Mutating a nanobody against a putative quinol monooxygenase

Our target is a putative quinol monooxygenase from the Klebsiella/Raoultella group.

Target sequence: MGMHVDLLVTLQPREDRVSELHESLLQLREASLAEPGCIDYRLGRAQSPCQKFYLSERWANEQALEKHEGMLHFIEGVQRIEACCLSVEIQKLVWSE

Starting nanobody, numbered sequentially along the chain: EVQLVESGGGLVQPGGSLRLSCAASGYSVGIINTGWYRQAPGKGREFVAAILKNGDTTYADSVKGRFTISRDNSKNTVYLQMNSLRAEDTAVYYCAAWELTTTLRLYWGQGTQVTVSS

Predicted complex (target, then binder):
């Protein structure tokens, strides 16, 4: 049993920023998957009529997540994501087996 | 209420130094990520440097080796030491704080002007 850190991130885009948010999240996913501590990083888009985006992330441990939050690609992405969203919710969770 | 107040900007010659301060209230700088962004005339706001709650630091490539971010928990203040300043460092410098707990929260100061000119 690993000490993985699992996150579910729910992003509600501003109406006029949906495409910009999508591109920002795709870029963040690409860079995040290149990090040694990133085990999984999935981007989902709710089907119509909902316009929410979801990130499902798995990090090797808490230290890996902390390193991720200090990476340049993450820090630059935070500004863009915040500007594009009405809300961003972050939940740590344990997936049922 | 979270507030960030920048100070220490001014006019300086190329090659000179300045130290910016970001005094925080409404939270402790030791429990949140803090950083500096800057905005030059006619450009978008760009990242400069950050110090994370765990003490790790990150710098934009354009300032590595010249700028140093630090924090003093007893004064609830984050500093940006800027050395070897160049004309392209001219900008309004903004302090920002953010946390990623159950939501993304991002707080901005009002900015302090740094002008590098002979």
């Amino acid at each position: 049993m690993g000490m993985h850190v699992d996150l579910l991130v729910t992003l509600q885009p501003r109406e006029d920023r949906v495409s910009e948010l999508h591109e920002s999240l795709l870029q963040l996913r690409e860079a995040s998957l290149a990090e040694p501590g990133c085990i999984d990083y999935r981007l989902g888009r709710a089907q119509s009529p909902c316009q929410k985006f979801y990130l499902s992330e798995r990090w090797a441990n808490e230290q890996a997540l902390e390193k991720h939050e200090g990476m340049l690609h993450f820090i630059e992405g935070v500004q863009r994501i915040e500007a594009c969203c009405l809300s961003v919710e972050i939940q740590k969770l344990v997936w049922s087996e | 209420e979270v507030q960030l107040v920048e100070s220490g900007g001014g006019l300086v010659q190329p090659g000179g130094s300045l130290r910016l301060s970001c005094a925080a209230s409404g939270y402790s700088v030791g429990i949140i990520n803090t950083g500096w962004y800057r905005q030059a005339p006619g450009k978008g706001r760009e990242f400069v440097a950050a110090i994370l709650k765990n003490g790790d630091t990150t710098y934009a490539d354009s300032v590595k080796g010249r700028f140093t971010i630090s924090r003093d928990n007893s004064k609830n203040t984050v500093y940006l030491q800027m050395n070897s300043l160049r004309a392209e460092d001219t900008a309004v410098y903004y302090c920002a704080a953010w946390e990623l707990t159950t939501t993304l929260r991002l707080y901005w100061g009002q900015g302090t002007q740094v002008t590098v000119s002979s």

Every structure and verdict on binding here is a prediction, untested by experiment.

We begin in the nanobody's CDR2 with N54E, which comes out behind in the prediction. The original asparagine only grazes target E66, and glutamate puts a negative charge next to that acidic side chain. Repulsion plausibly contributes, and we keep the starting design as the parent sequence.

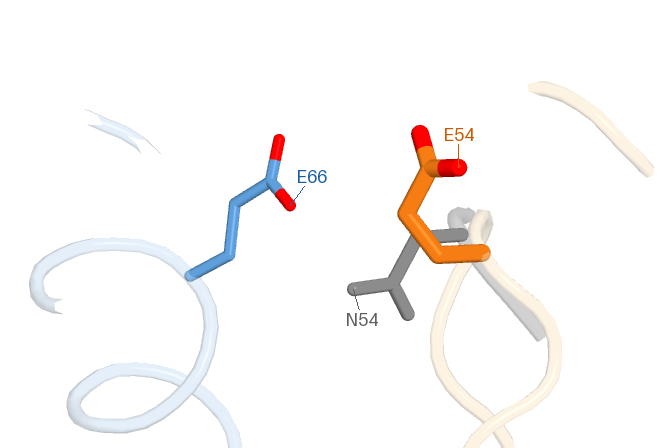
N54E is shown near target E66, with the old side chain in gray, the new one in orange and the target in blue. Only one of the repeated predictions is pictured each time, with dashes for its possible hydrogen bonds; only those that persist from model to model count as bonds in the text.

At the same position we try N54V, and predicted affinity falls again. The model cannot place this variant reliably, so we have no new contacts to read. Valine is uncharged, which suggests that avoiding repulsion is not enough: a neutral but polar side chain may suit the neighborhood of target E66.

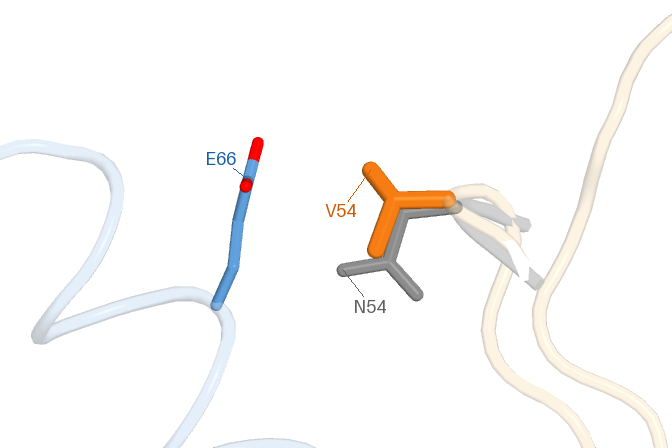
Here is N54V, alongside target E66.

Moving to CDR3, T102I comes out far behind in the prediction. In the parent sequence, T102 makes a backbone-to-backbone hydrogen bond with target I90, while the variant has no dependable pose. That bond does not involve the side chain, so the contacts leave the loss unexplained. Perhaps the larger isoleucine disturbs the shape of the loop.

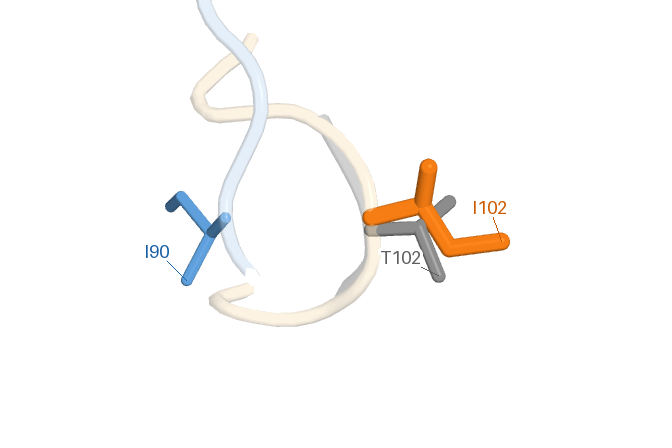
T102I appears next to target I90.

With L100T+L104K, predicted affinity falls. Both leucines make hydrophobic contacts in the parent sequence: L100 rests against target F74 and I90, and L104 against target V78, E82 and V88, with a backbone hydrogen bond to V88. The variant's placement is uncertain. A small polar residue and a charged one probably suit this largely nonpolar surface less well, though we cannot divide the blame.

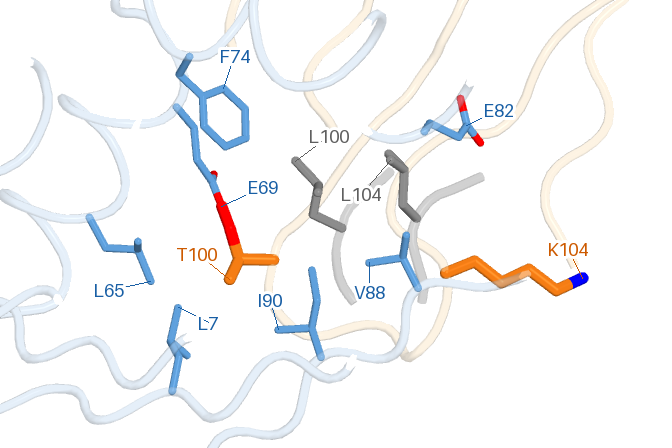
L100T+L104K is drawn among target residues including F74, E82, V88 and I90.

The single mutation L100D also finishes behind the parent sequence in the prediction. It gives no trustworthy pose, but we know that leucine lies against target F74 and I90. Taking a carboxylate out of water to face such groups is costly, so I infer that this position prefers a hydrophobic side chain.

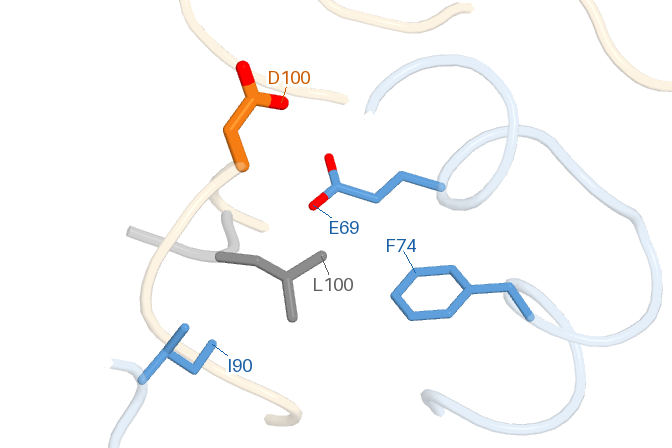
L100D is laid onto the parent's pose, with target E69, F74 and I90.

Next comes N54D+L106S, and predicted affinity drops. Aspartate could bring a like charge toward target E66, while serine removes most of the side chain that binder L106 lays against target E82. Either could hurt, and without a reliable structure both remain guesses.

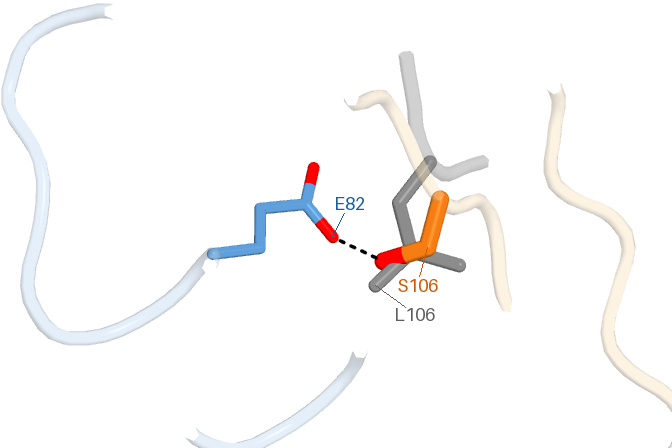
The L106S half of the pair is shown with target E82.

Now take L104V+L106Y, for which predicted affinity rises sharply. Valine keeps the backbone bond to target V88 and the contacts with V78, E82 and V88, and adds target I90. Tyrosine reaches target Q79 as well as E82, perhaps because its broad ring covers more of the helix than leucine can. Meanwhile, binder W98 loses its packing against target I75, and binder L100 against target I90. The gain belongs to the pair, and both mutations enter the parent sequence.

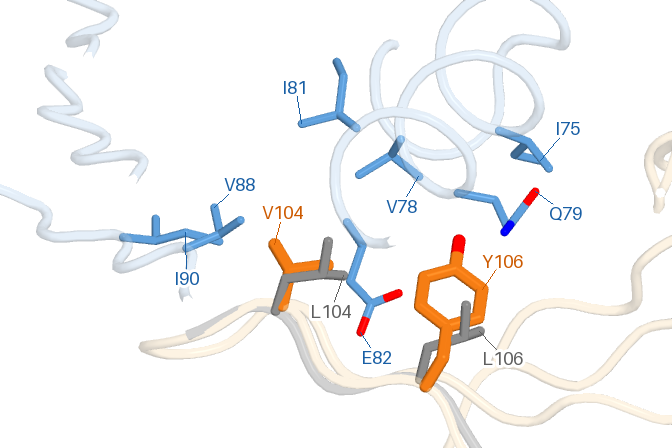
L104V+L106Y is seen with target residues including V78, Q79, E82, V88 and I90.

Against this new parent, T102L+T103W lands far behind in the prediction. The two threonines hydrogen-bond to the backbone of a target strand, T102 at I90 and T103 at V88, and their replacement leaves no convincing pose. The result fits the idea that position 102 tolerates bulk poorly, but it cannot tell us what tryptophan does alone.

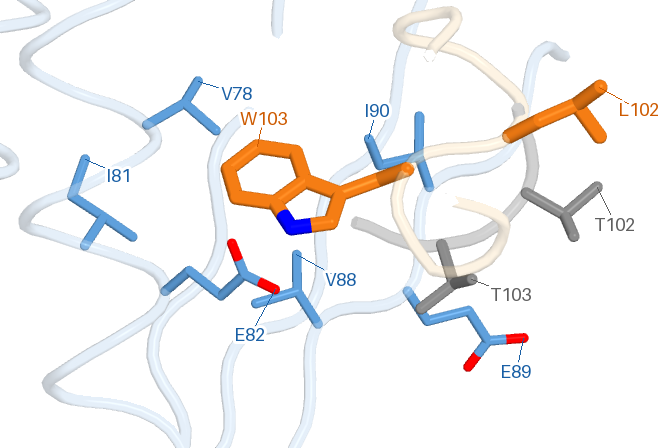
T102L+T103W is drawn with target V88, E89, I90 and nearby helix residues.

When we make Y106M, predicted affinity falls. Methionine touches target Q79 and E82 just as tyrosine does, so the contacts do not explain the difference. One possibility is that a rigid, flat ring fits here better than a flexible chain.

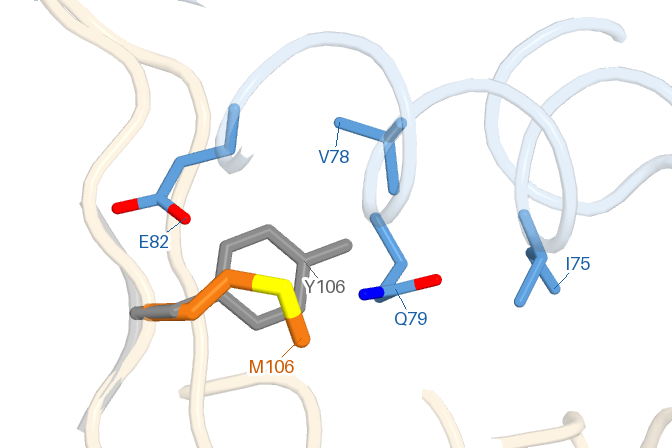
Y106M is shown beside target I75, V78, Q79 and E82.

The variant T103Y comes out ahead in the prediction. It trades threonine's hydrogen bond to the backbone of target V88 for packing against target E89, whose methylene groups offer a ring some surface to rest on. Nearby, binder Y106 gains a hydrogen bond to the backbone of target Q79 and picks up target V78, which binder V104 lets go. The benefit may therefore be spread along the loop. We carry T103Y forward.

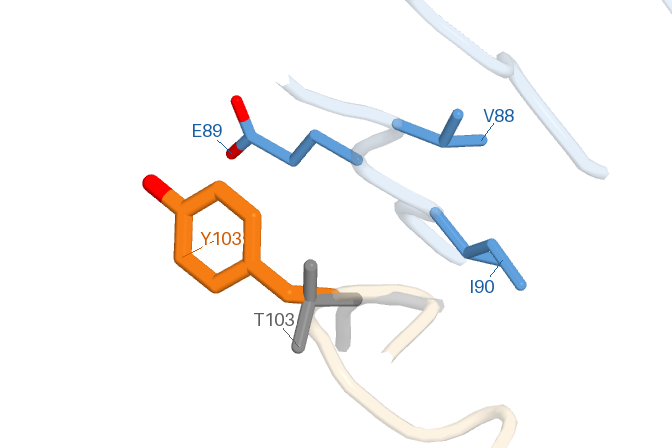
T103Y appears with target V88, E89 and I90.

With Y106R, predicted affinity falls steeply. We give up a tyrosine that lies against target V78, Q79 and E82 and bonds to the Q79 backbone. You might expect arginine to pair with E82, but no reliable pose emerges. The ring's fit seems to matter more than an opposite charge.

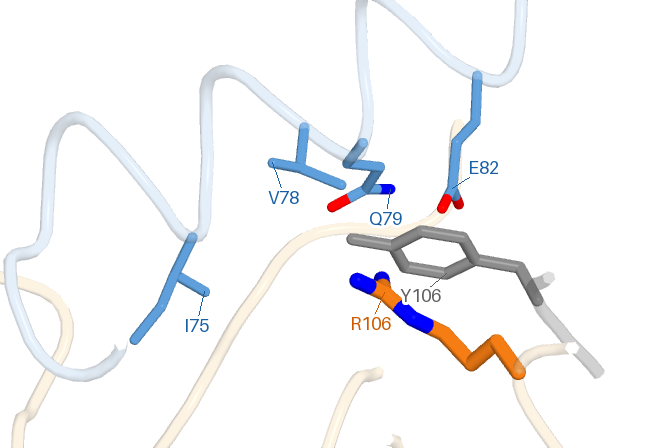
Y106R is pictured with target I75, V78, Q79 and E82.

Y106Q comes out behind in the prediction too. Glutamine holds none of tyrosine's contacts steadily, and the nanobody shifts. Binder R45, L52 and L100 gain contacts with target Q79, G70 and E66, respectively. In exchange, binder Y37 and F47 lose their packing against target Q79 and E76, and binder N54 loses a hydrogen bond that it makes to target E66 in the current parent. This suggests that the tyrosine helps position the whole interface.

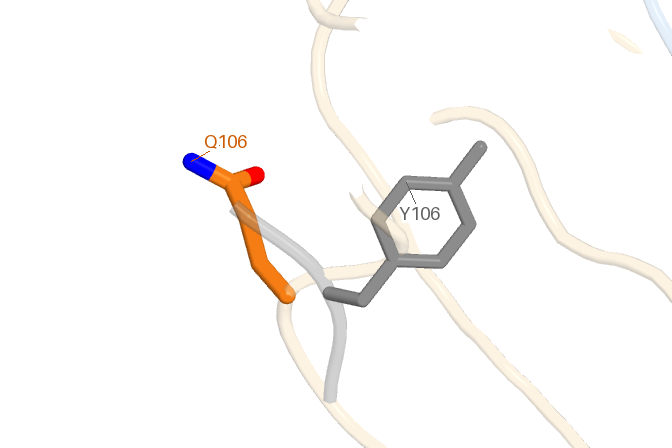
Y106Q is shown with the parent binder laid onto the new pose.

Combining L52G+L106L puts us far behind in the prediction. Binder L52 only brushes target E69, G70 and I75, but glycine removes its side chain and may loosen CDR2. Leucine at 106 restores the starting residue, giving up tyrosine's ring and hydroxyl. The model settles on no clear arrangement, and the two effects cannot be separated.

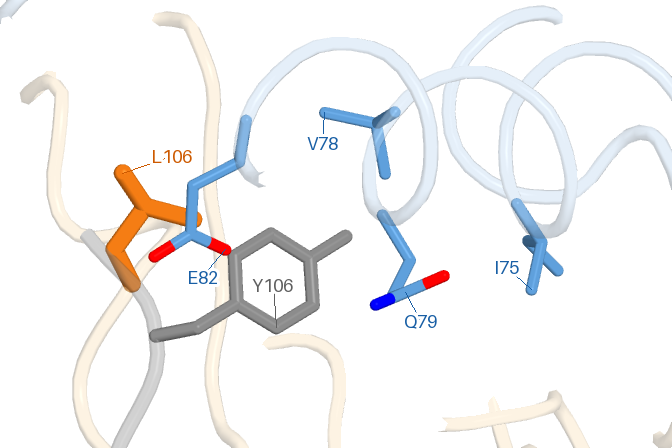
The Y106L half of the pair is drawn with target I75, V78, Q79 and E82.

Then we try T102P, and predicted affinity rises. The backbone bond to target I90 survives, which proline can manage through its carbonyl oxygen. Binder T101 now also rests against I90, while binder Y106 loses its contact with target V78. Compact proline may hold the loop in a suitable shape where isoleucine and leucine would mainly add bulk. T102P joins the parent sequence.

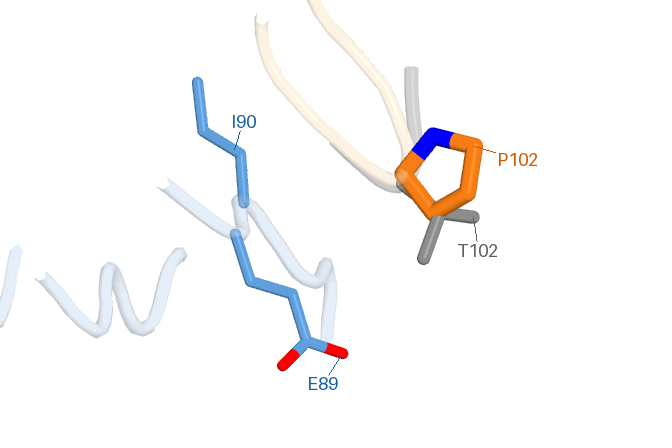
T102P is seen beside target E89 and I90.

Back in CDR2, A50E brings a large fall in predicted affinity. Alanine makes only glancing contact with target I75, whereas glutamate lies against target K67 in a different binding pose. A plausible reading is that the original arrangement cannot accommodate a long, charged side chain next to hydrophobic I75.

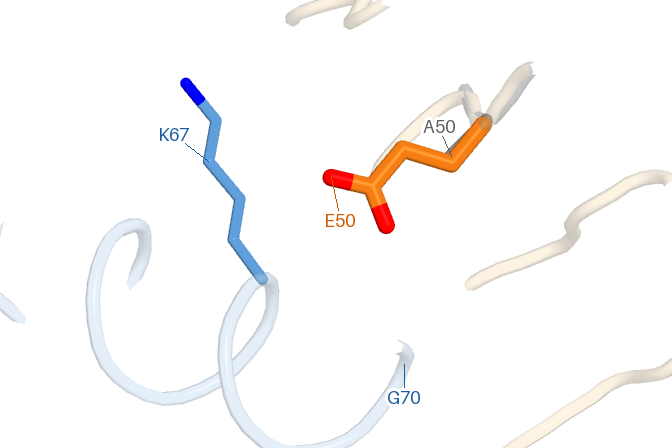
A50E is shown with target K67 and G70, the parent binder laid onto the new pose.

W98L+Y106E comes out far behind in the prediction. Binder W98 has little contact with target I75 by now, though it may support the loop. Glutamate at 106 removes the ring that meets target Q79 and E82, along with the hydroxyl, and could repel E82. There is no dependable pose to check this against, and neither mutation is tested alone.

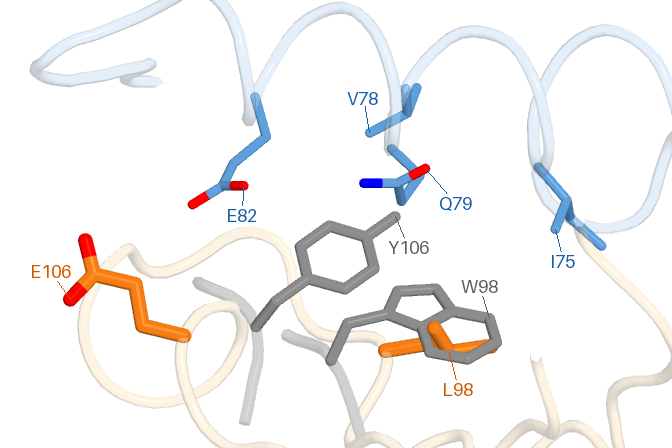
W98L+Y106E is laid onto the parent's pose, with target I75, V78, Q79 and E82.

Our best design, then, is T102P+T103Y+L104V+Y106 in its CDR3 stretch, that is, the mutations T102P+T103Y+L104V+L106Y. It finishes far ahead of the start in the prediction, with a confidently modelled interface.

Final sequence: EVQLVESGGGLVQPGGSLRLSCAASGYSVGIINTGWYRQAPGKGREFVAAILKNGDTTYADSVKGRFTISRDNSKNTVYLQMNSLRAEDTAVYYCAAWELTPYVRYYWGQGTQVTVSS

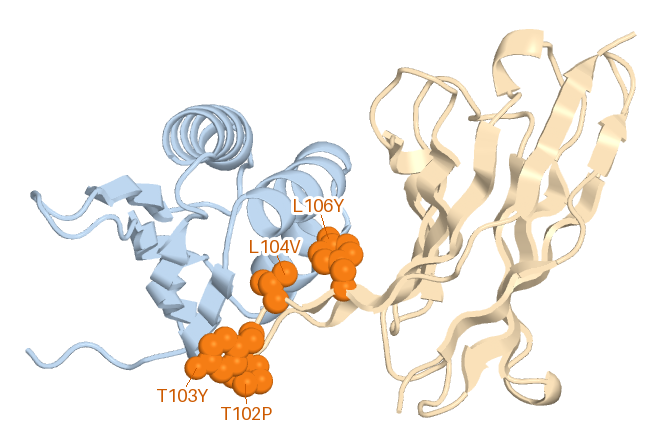
The final complex shows the target in pale blue and the binder in pale orange, with the mutated side chains as orange spheres.

So what does this target want? The predictions favor a CDR3 that hydrogen-bonds, backbone to backbone, from binder positions 102 and 104 to target I90 and V88. They favor compact proline at 102, tyrosine at 103 against target E89, and hydrophobic side chains at 100 and 104, facing target F74 and the V88 and I90 pair, respectively. At 106, tyrosine is preferred over every alternative tried, lying across target Q79 and E82 and bonding to the Q79 backbone.

Around that loop, unmutated residues complete the modelled interface. Binder Y37 and W108 meet target Q79, binder F47 and T58 cover target L72 and I75, and binder T58 and N54 hydrogen-bond to target G70 and E66. The predictions argue for keeping position 54 neutral and polar and position 50 small. They argue against acidic residues at 50, 54 or 100, against bulk at 102, and against trading the ring at 106 for a flexible or charged side chain.